# Designing a minibinder for an Ascarididae ANIS5 domain protein

The target is the ANIS5_cation-bd domain-containing protein from Ascarididae.

Target sequence: MYAAILLTLVAISFYGIRAEDDEPTTLPPMEPCPKTWQALQPKFLTEVTEEARERFDAIIADKSLSIAESEDKLSKWAAEQGEQIQSQFDDAKKKLQSMFAKEKEAIANSSLSDAAKQAFAKINVIIEDKRQTAEQHAQQIKAFMDSLSEDVRNEMKEFMKSEVGNAIEKIKNELH

Starting binder: MSDKEFYKELGEAAYAIIEALLNNEEYLSEEQKKAIKEILDEVEKEKDPKKKFEILGKLLFTIII

Computed backbone of the complex, before any changes:
Amino acid sequence: MYAAILLTLVAISFYGIRAEDDEPTTLPPMEPCPKTWQALQPKFLTEVTEEARERFDAIIADKSLSIAESEDKLSKWAAEQGEQIQSQFDDAKKKLQSMFAKEKEAIANSSLSDAAKQAFAKINVIIEDKRQTAEQHAQQIKAFMDSLSEDVRNEMKEFMKSEVGNAIEKIKNELH
Amino acid sequence: MSDKEFYKELGEAAYAIIEALLNNEEYLSEEQKKAIKEILDEVEKEKDPKKKFEILGKLLFTIII
């Protein structure tokens, strides 16, 4: 749940790093070496043409797209790459959906207060509204978190700390 | 809370998960571990909490996917 917030904001960070400043006549980008990031890229991106990779990156970098628009463009991109790459892309999407579902279960089965459970449910409603940009999601989540009592925010934070080991187990299972 | 505090808290959570992944090294190659450590070193140089979180979030997403 804080993990679900993180997963949504991970997508925002992916967009933000790629599209933060795109004026080629000013300063060169300040970012880690491309070889460093290449070792970490998803498998489906290692197996496409350079042109296909550039189109994928352009969709990710477009901050003006809603989540739904980005997903639609990425799905069309994946379909153009052939069955194997489309299958690998779809598997990555299923892993993210499964992690989100598992976090919802963890909250439902927890000893969190009713107020904290309701707060997580509201964040899930915000995350599920895919008509917004990733930046709009971050601002709505922040505004909602600001409306909560400090006791509820602290309860949510402590729950997230206790789930670090469980989150790792979920990630390892989804990678296999 | 301020935007700065918000992104600082998100960055701390992402960092904790990334460290836990590094400590469970059996599924990460040595090349991947080296890349993660290099990116974490670059994050230490960044002063803006939003940019720090954006780098950490990208790193975590990349490892998961």

All structures here are modeled, so every effect on binding is a prediction, not a measurement.

## 1. K45R/T62Y

In the starting binder, our first parent, K45 in helix 2 has no stable contact, and T62 in helix 3 meets target L40. Predicted binding by the variant surpasses the parent's, and both changes are kept. R45 remains unengaged, while Y62 spreads across target I17, W37, L40, Q41 and P42. The ring's broader surface is the likelier cause, though neither change is tested alone.

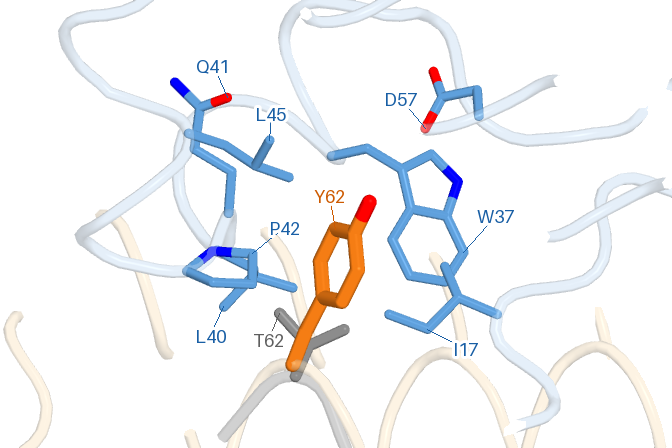
T62Y beside target W37, L40, Q41 and P42, with the old side chain gray, the new one orange and target residues blue. Throughout, dashed lines are the polar contacts of just the one model drawn; the discussion ignores those that don't recur across predictions.

## 2. F53M/I55L

In helix 3, F53 lies against target L9 and I12, and I55 grazes target W37. Modeled binding deteriorates, so the parent stays. M53 keeps the same partners and L55 is still peripheral, but the binder shifts and its I64 loses target I171. Side-chain shape may matter even when hydrophobic character is preserved.

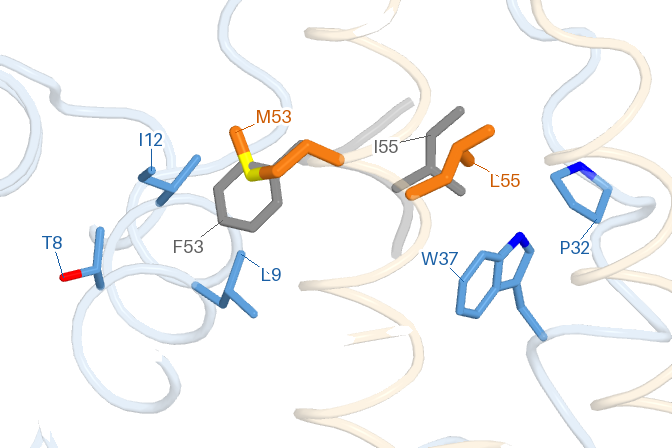
F53M/I55L with target L9, I12, P32 and W37.

## 3. L10N/E42D

Binder L10, in helix 1, contacts target I5; E42, in helix 2, contacts target M30 and P32. The model indicates impaired binding, and the pair is dropped. N10 only brushes I5, and the shorter D42 loses P32. Both plausibly give up nonpolar contact.

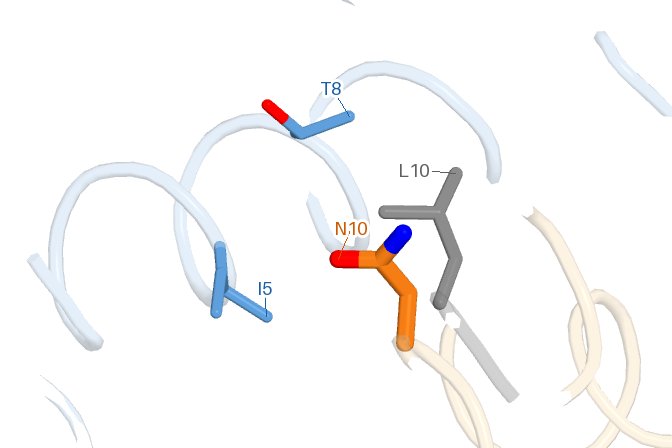
L10N near target I5 and T8.

## 4. E42W/G57S/I65V

E42 rests on target M30 and P32, G57 skims target S13 and G16, and the terminal I65 meets target P42, F44, A92 and L96. With these changes in place, predicted binding rises, giving a new parent. W42 covers target M30, E31 and P32 and hydrogen-bonds to the M30 backbone. S57 stays marginal, while V65 loses F44 but forms a backbone hydrogen bond with target K95. A broad ring probably suits the proline-rich loop, but the credit cannot be divided.

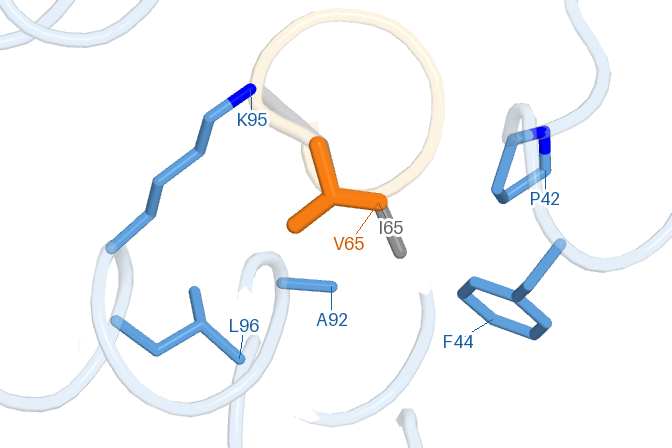
I65V among target P42, F44, A92, K95 and L96.

## 5. Y7I/E9Y

In helix 1, Y7 lightly meets target E135, A138 and Q139, while E9 touches target M1 and forms a salt bridge with target K157. Modeling suggests far poorer binding, and the parent stands. I7 contributes little contact. Y9 reaches target M145, K157 and M160, but the binder moves, separating its A13 from target Y2 and A20 from target I168. Accommodating the ring may cost more than it gains.

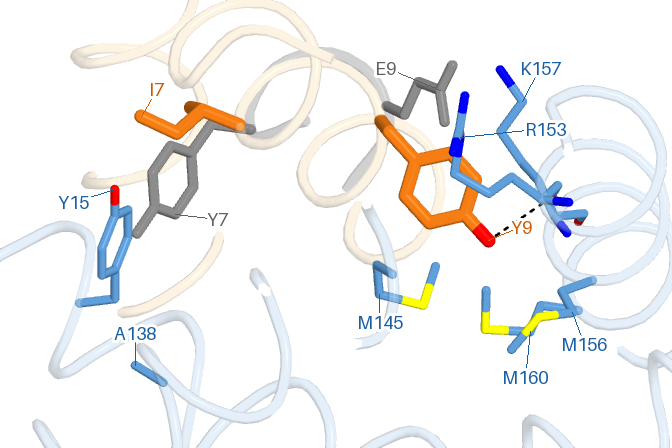
Y7I/E9Y with target Y15, M145, K157 and M160.

## 6. N24T/K58R

Loop residue N24 grazes target K172, and K58 in helix 3 lies along target I17 and W37. Predicted binding resembles the parent's, and neither change is kept. T24 hydrogen-bonds to K172, but R58 loses I17 and several polar contacts disappear elsewhere. Gains and losses may cancel.

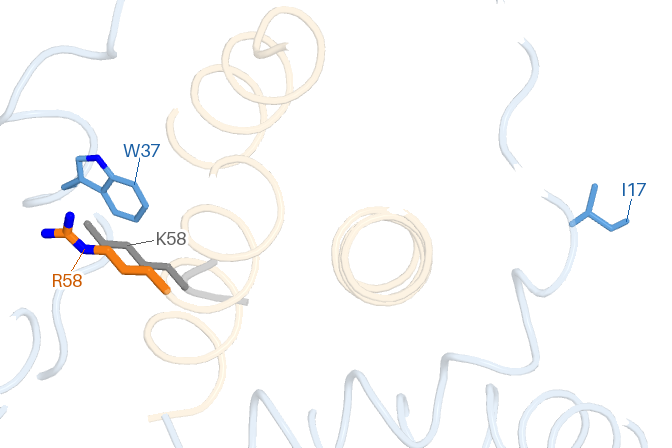
K58R beside target I17 and W37.

## 7. A14Y/I64F

A14 in helix 1 just reaches target L6; I64, ending helix 3, contacts target M99 and I171. Computed binding deteriorates, so the parent remains. Y14 hydrogen-bonds to the target backbone at L7 and T8, and F64 keeps the old partners. However, binder A13, I39 and F53 all lose contacts, suggesting that the added bulk disturbs packing elsewhere.

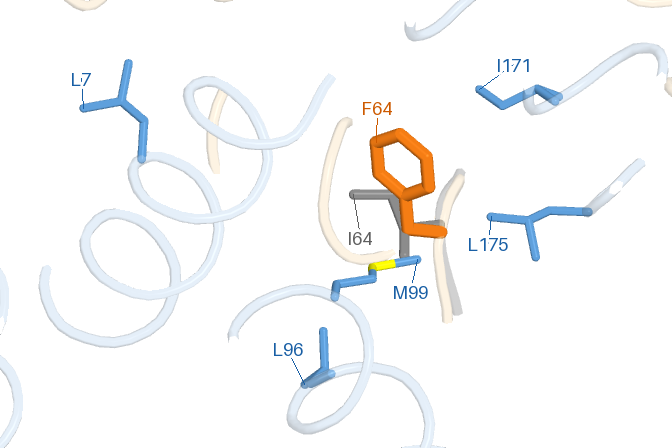
I64F near target L96, M99 and I171.

## 8. W42V/S57Y/Y62E

W42 covers target M30 through P32, S57 skims target V10 and S13, and Y62 spans target W37 and L40 through P42. The prediction is severely impaired binding, and the candidate is discarded. No reliable complex emerges, so new contacts cannot be read. Losing both rings, putting a charge beside hydrophobic residues, or crowding position 57 could each contribute.

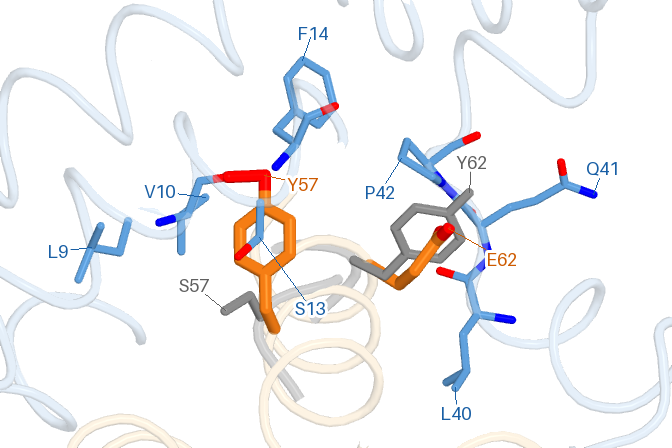
S57Y/Y62E with target V10, S13, L40, Q41 and P42.

## 9. L21I/K58R

L21 in helix 1 meets target I171, and K58 meets target I17 and W37. With this pair in place, predicted binding stays level, and the parent is retained. I21 has no lasting partner, and R58 again keeps only W37. The lost contacts appear dispensable.

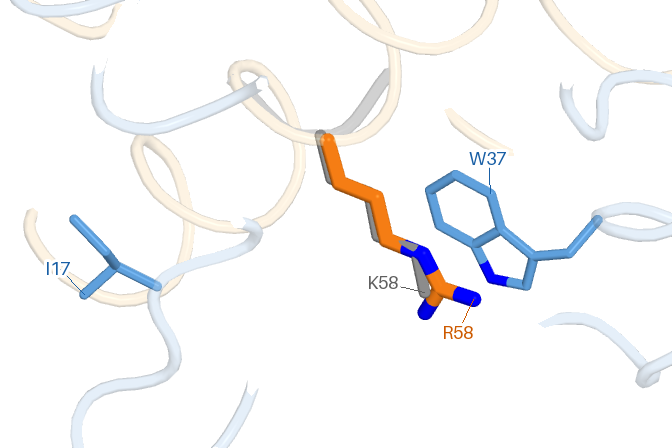
K58R with target I17 and W37.

## 10. N24L/I64L

N24 sits at the edge of target K172, and I64 contacts target M99 and I171. Modeling suggests unchanged binding, so neither is adopted. L24 gains target I168, I171 and K172. L64 loses its packing but makes the backbone hydrogen bond to target K95 that V65 gives up. This looks like an even trade.

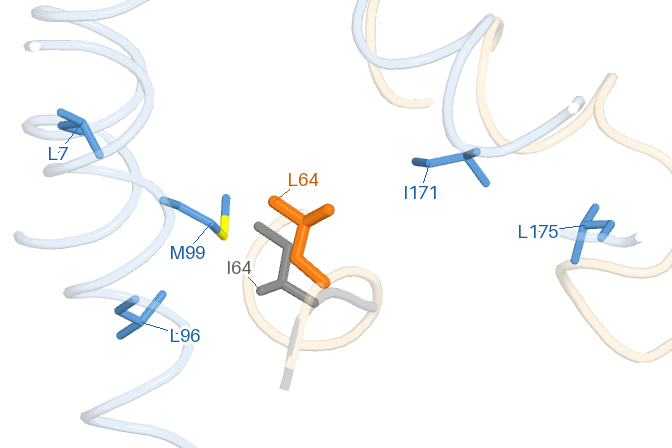
I64L near target L96, M99 and I171.

## 11. F61I/I64V

F61 in helix 3 nestles among target V10, F14 and L96, while I64 meets target M99 and I171. The variant's predicted binding trails the parent's, and it is set aside. The binder shifts, I61 exchanges its partners for target I12, and V64 keeps only M99. Smaller side chains probably fill this hydrophobic region less well.

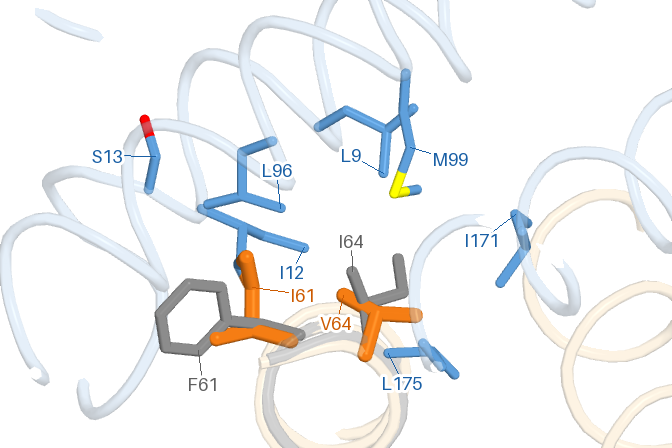
F61I/I64V with target I12, L96, M99 and I171.

## 12. I39M/I55V

I39 in helix 2 contacts target P32, T36 and W37, and I55 also leans on W37. Modeled binding deteriorates, leaving the parent in place. Both replacements keep their partners. Binder A13 loses target Y2, but the contacts offer no clear explanation.

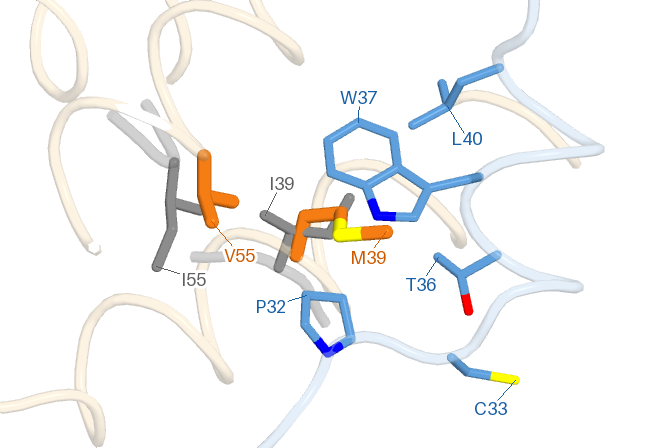
I39M/I55V around target P32, T36 and W37.

## 13. E9K/Y27M

E9 pairs with target K157 and touches target M1; loop residue Y27 meets target L175. The model gives essentially unaltered binding, and the parent continues. The binder repositions, with K9 against target F14 and M27 against target K172 and L175. The salt bridge at position 9 thus seems replaceable, at least when the binder can move.

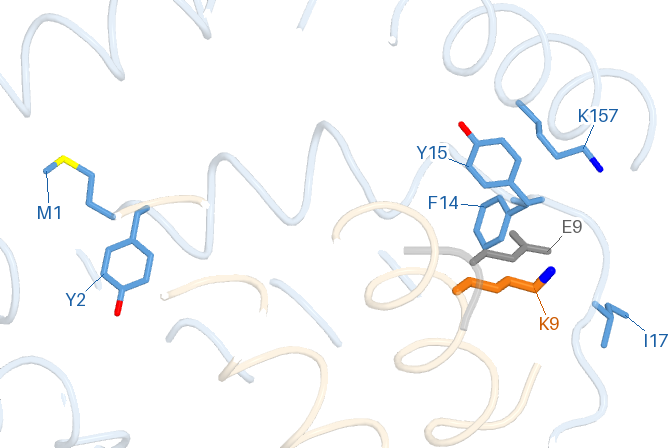
E9K with target M1, F14 and K157.

## 14. A13I/I17Q

In helix 1, A13 touches target Y2 and I17 touches target L6. With both changes in place, predicted binding rises, and this becomes the parent. The binder shifts: I13 meets target K157, M160 and K161, Q17 meets target V164, and A16 gains K161. Lysine stems are nonpolar, so the larger isoleucine may anchor helix 1 against them and the methionine.

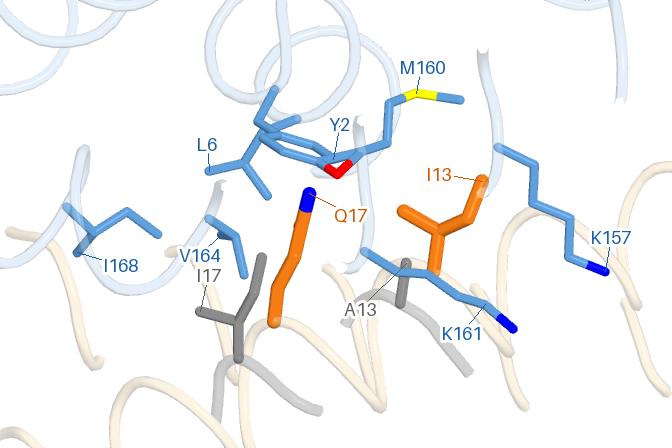
A13I/I17Q with target Y2, L6, K157, M160, K161 and V164.

## 15. Q17E/R45K

Q17 lies against target V164, and R45 now hydrogen-bonds to the backbone of target M30. Modeling suggests poorer binding, so both are rejected. E17 still meets V164, while K45 loses the bond and only grazes target P29. A charge beside valine may be costly, as may the missing bond.

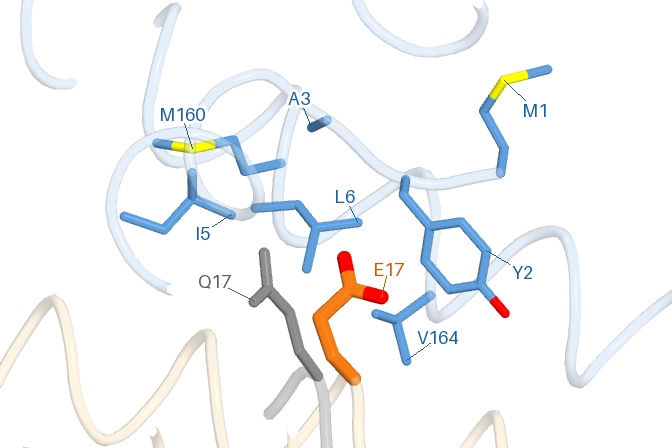
Q17E near target L6, M160 and V164.

## 16. E9D/E54D

E9 forms its salt bridge with target K157, and E54 in helix 3 brushes target I17. Predicted binding surpasses the parent's, and both changes carry forward. D9 keeps the bridge and now also nestles against K157, as does binder E12. D54 skims target S13 and G16, and R45 loses its hydrogen bond. The shorter acid at position 9 may allow a snugger fit, though D54 could also contribute.

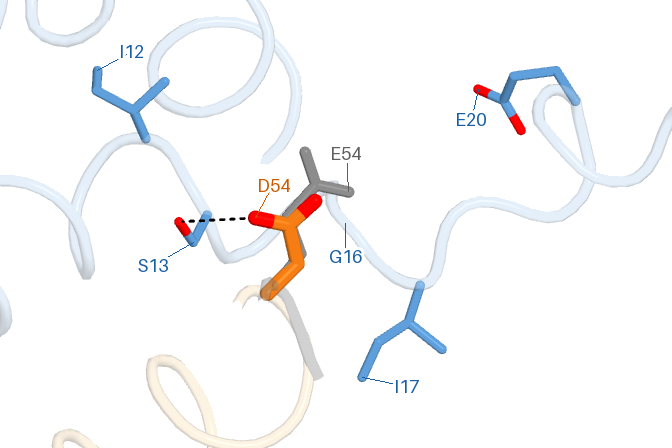
E54D near target S13, G16, I17 and E20.

## 17. Q17T/S57G

In this parent, Q17 hydrogen-bonds to the backbone of target M160, and S57 grazes target S13. Computed binding deteriorates, and the parent holds. T17 touches target V164 but lacks the bond, while G57 stays marginal. Threonine may be too short, and glycine may make helix 3 less stable.

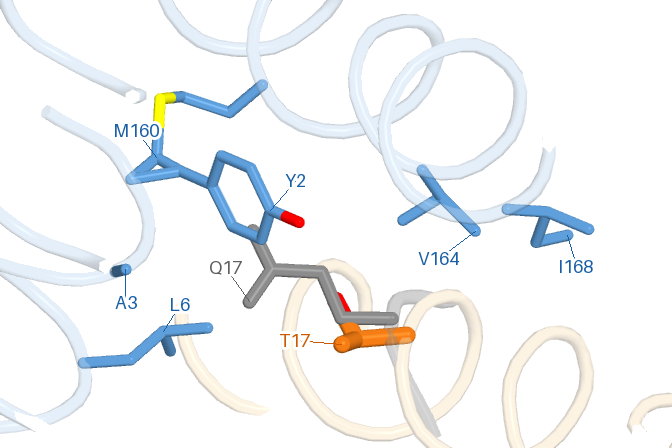
Q17T with target M160, V164 and I168.

## 18. E25D/Y27T/Q32K

Loop residue E25 has no regular partner, Y27 meets target H176, and Q32 in helix 2 meets target L40. The model indicates comparable binding, and the changes are not kept. As the binder shifts, D25 forms a salt bridge with target K172, T27 loses H176, and K32 retains L40. The bridge may merely offset the lost ring contact.

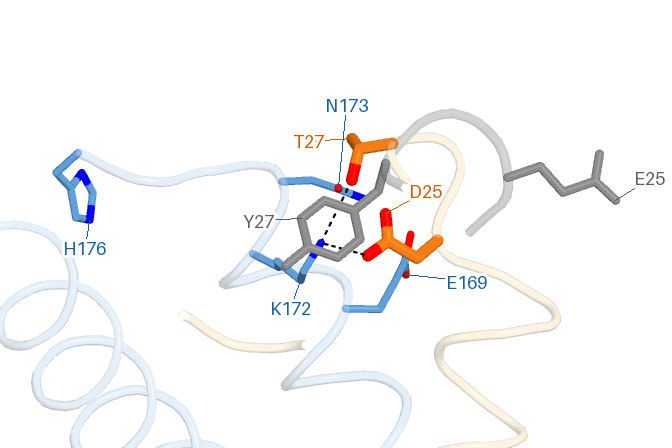
E25D/Y27T near target K172 and H176.

## What the predictions favor

The best design is candidate 16, whose predicted binding is far better than the starting binder's. It carries E9D/A13I/I17Q/E42W/K45R/E54D/G57S/T62Y/I65V.

Final binder: MSDKEFYKDLGEIAYAQIEALLNNEEYLSEEQKKAIKEILDWVEREKDPKKKFDILSKLLFYIIV

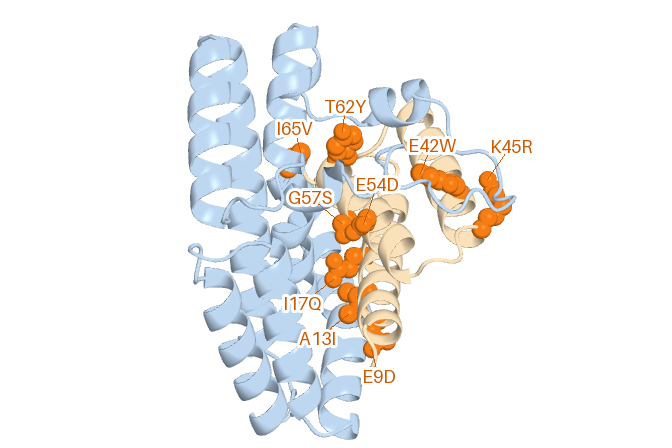
The whole final complex, with the target pale blue, the binder pale orange and side chains that differ from the start as orange spheres.

Because the changes came in groups, these preferences are inferences. The predictions favor aromatic rings at binder positions 42, 61 and 62: W42 on the target loop around P32, F61 among target V10, F14 and L96, and Y62 across target W37 and L40 through P42. Branched nonpolar residues complete this surface, with I39 and I55 against target W37, I64 against target M99, and V65 beside target A92 and L96.

On helix 1, they favor leucine at position 10, isoleucine at 13 against target M160 and its neighboring lysines, and a long, neutral hydrogen-bonding glutamine at 17. Acidic D9 and E12 complement target K157, although the bridge from position 9 is not essential.

The models argue against shrinking the aromatic anchors, adding rings at positions 9, 14, 57 or 64, and placing acids at 17 or 62. New contacts from binder loop positions 24 to 27 bring no net predicted gain in the combinations tried.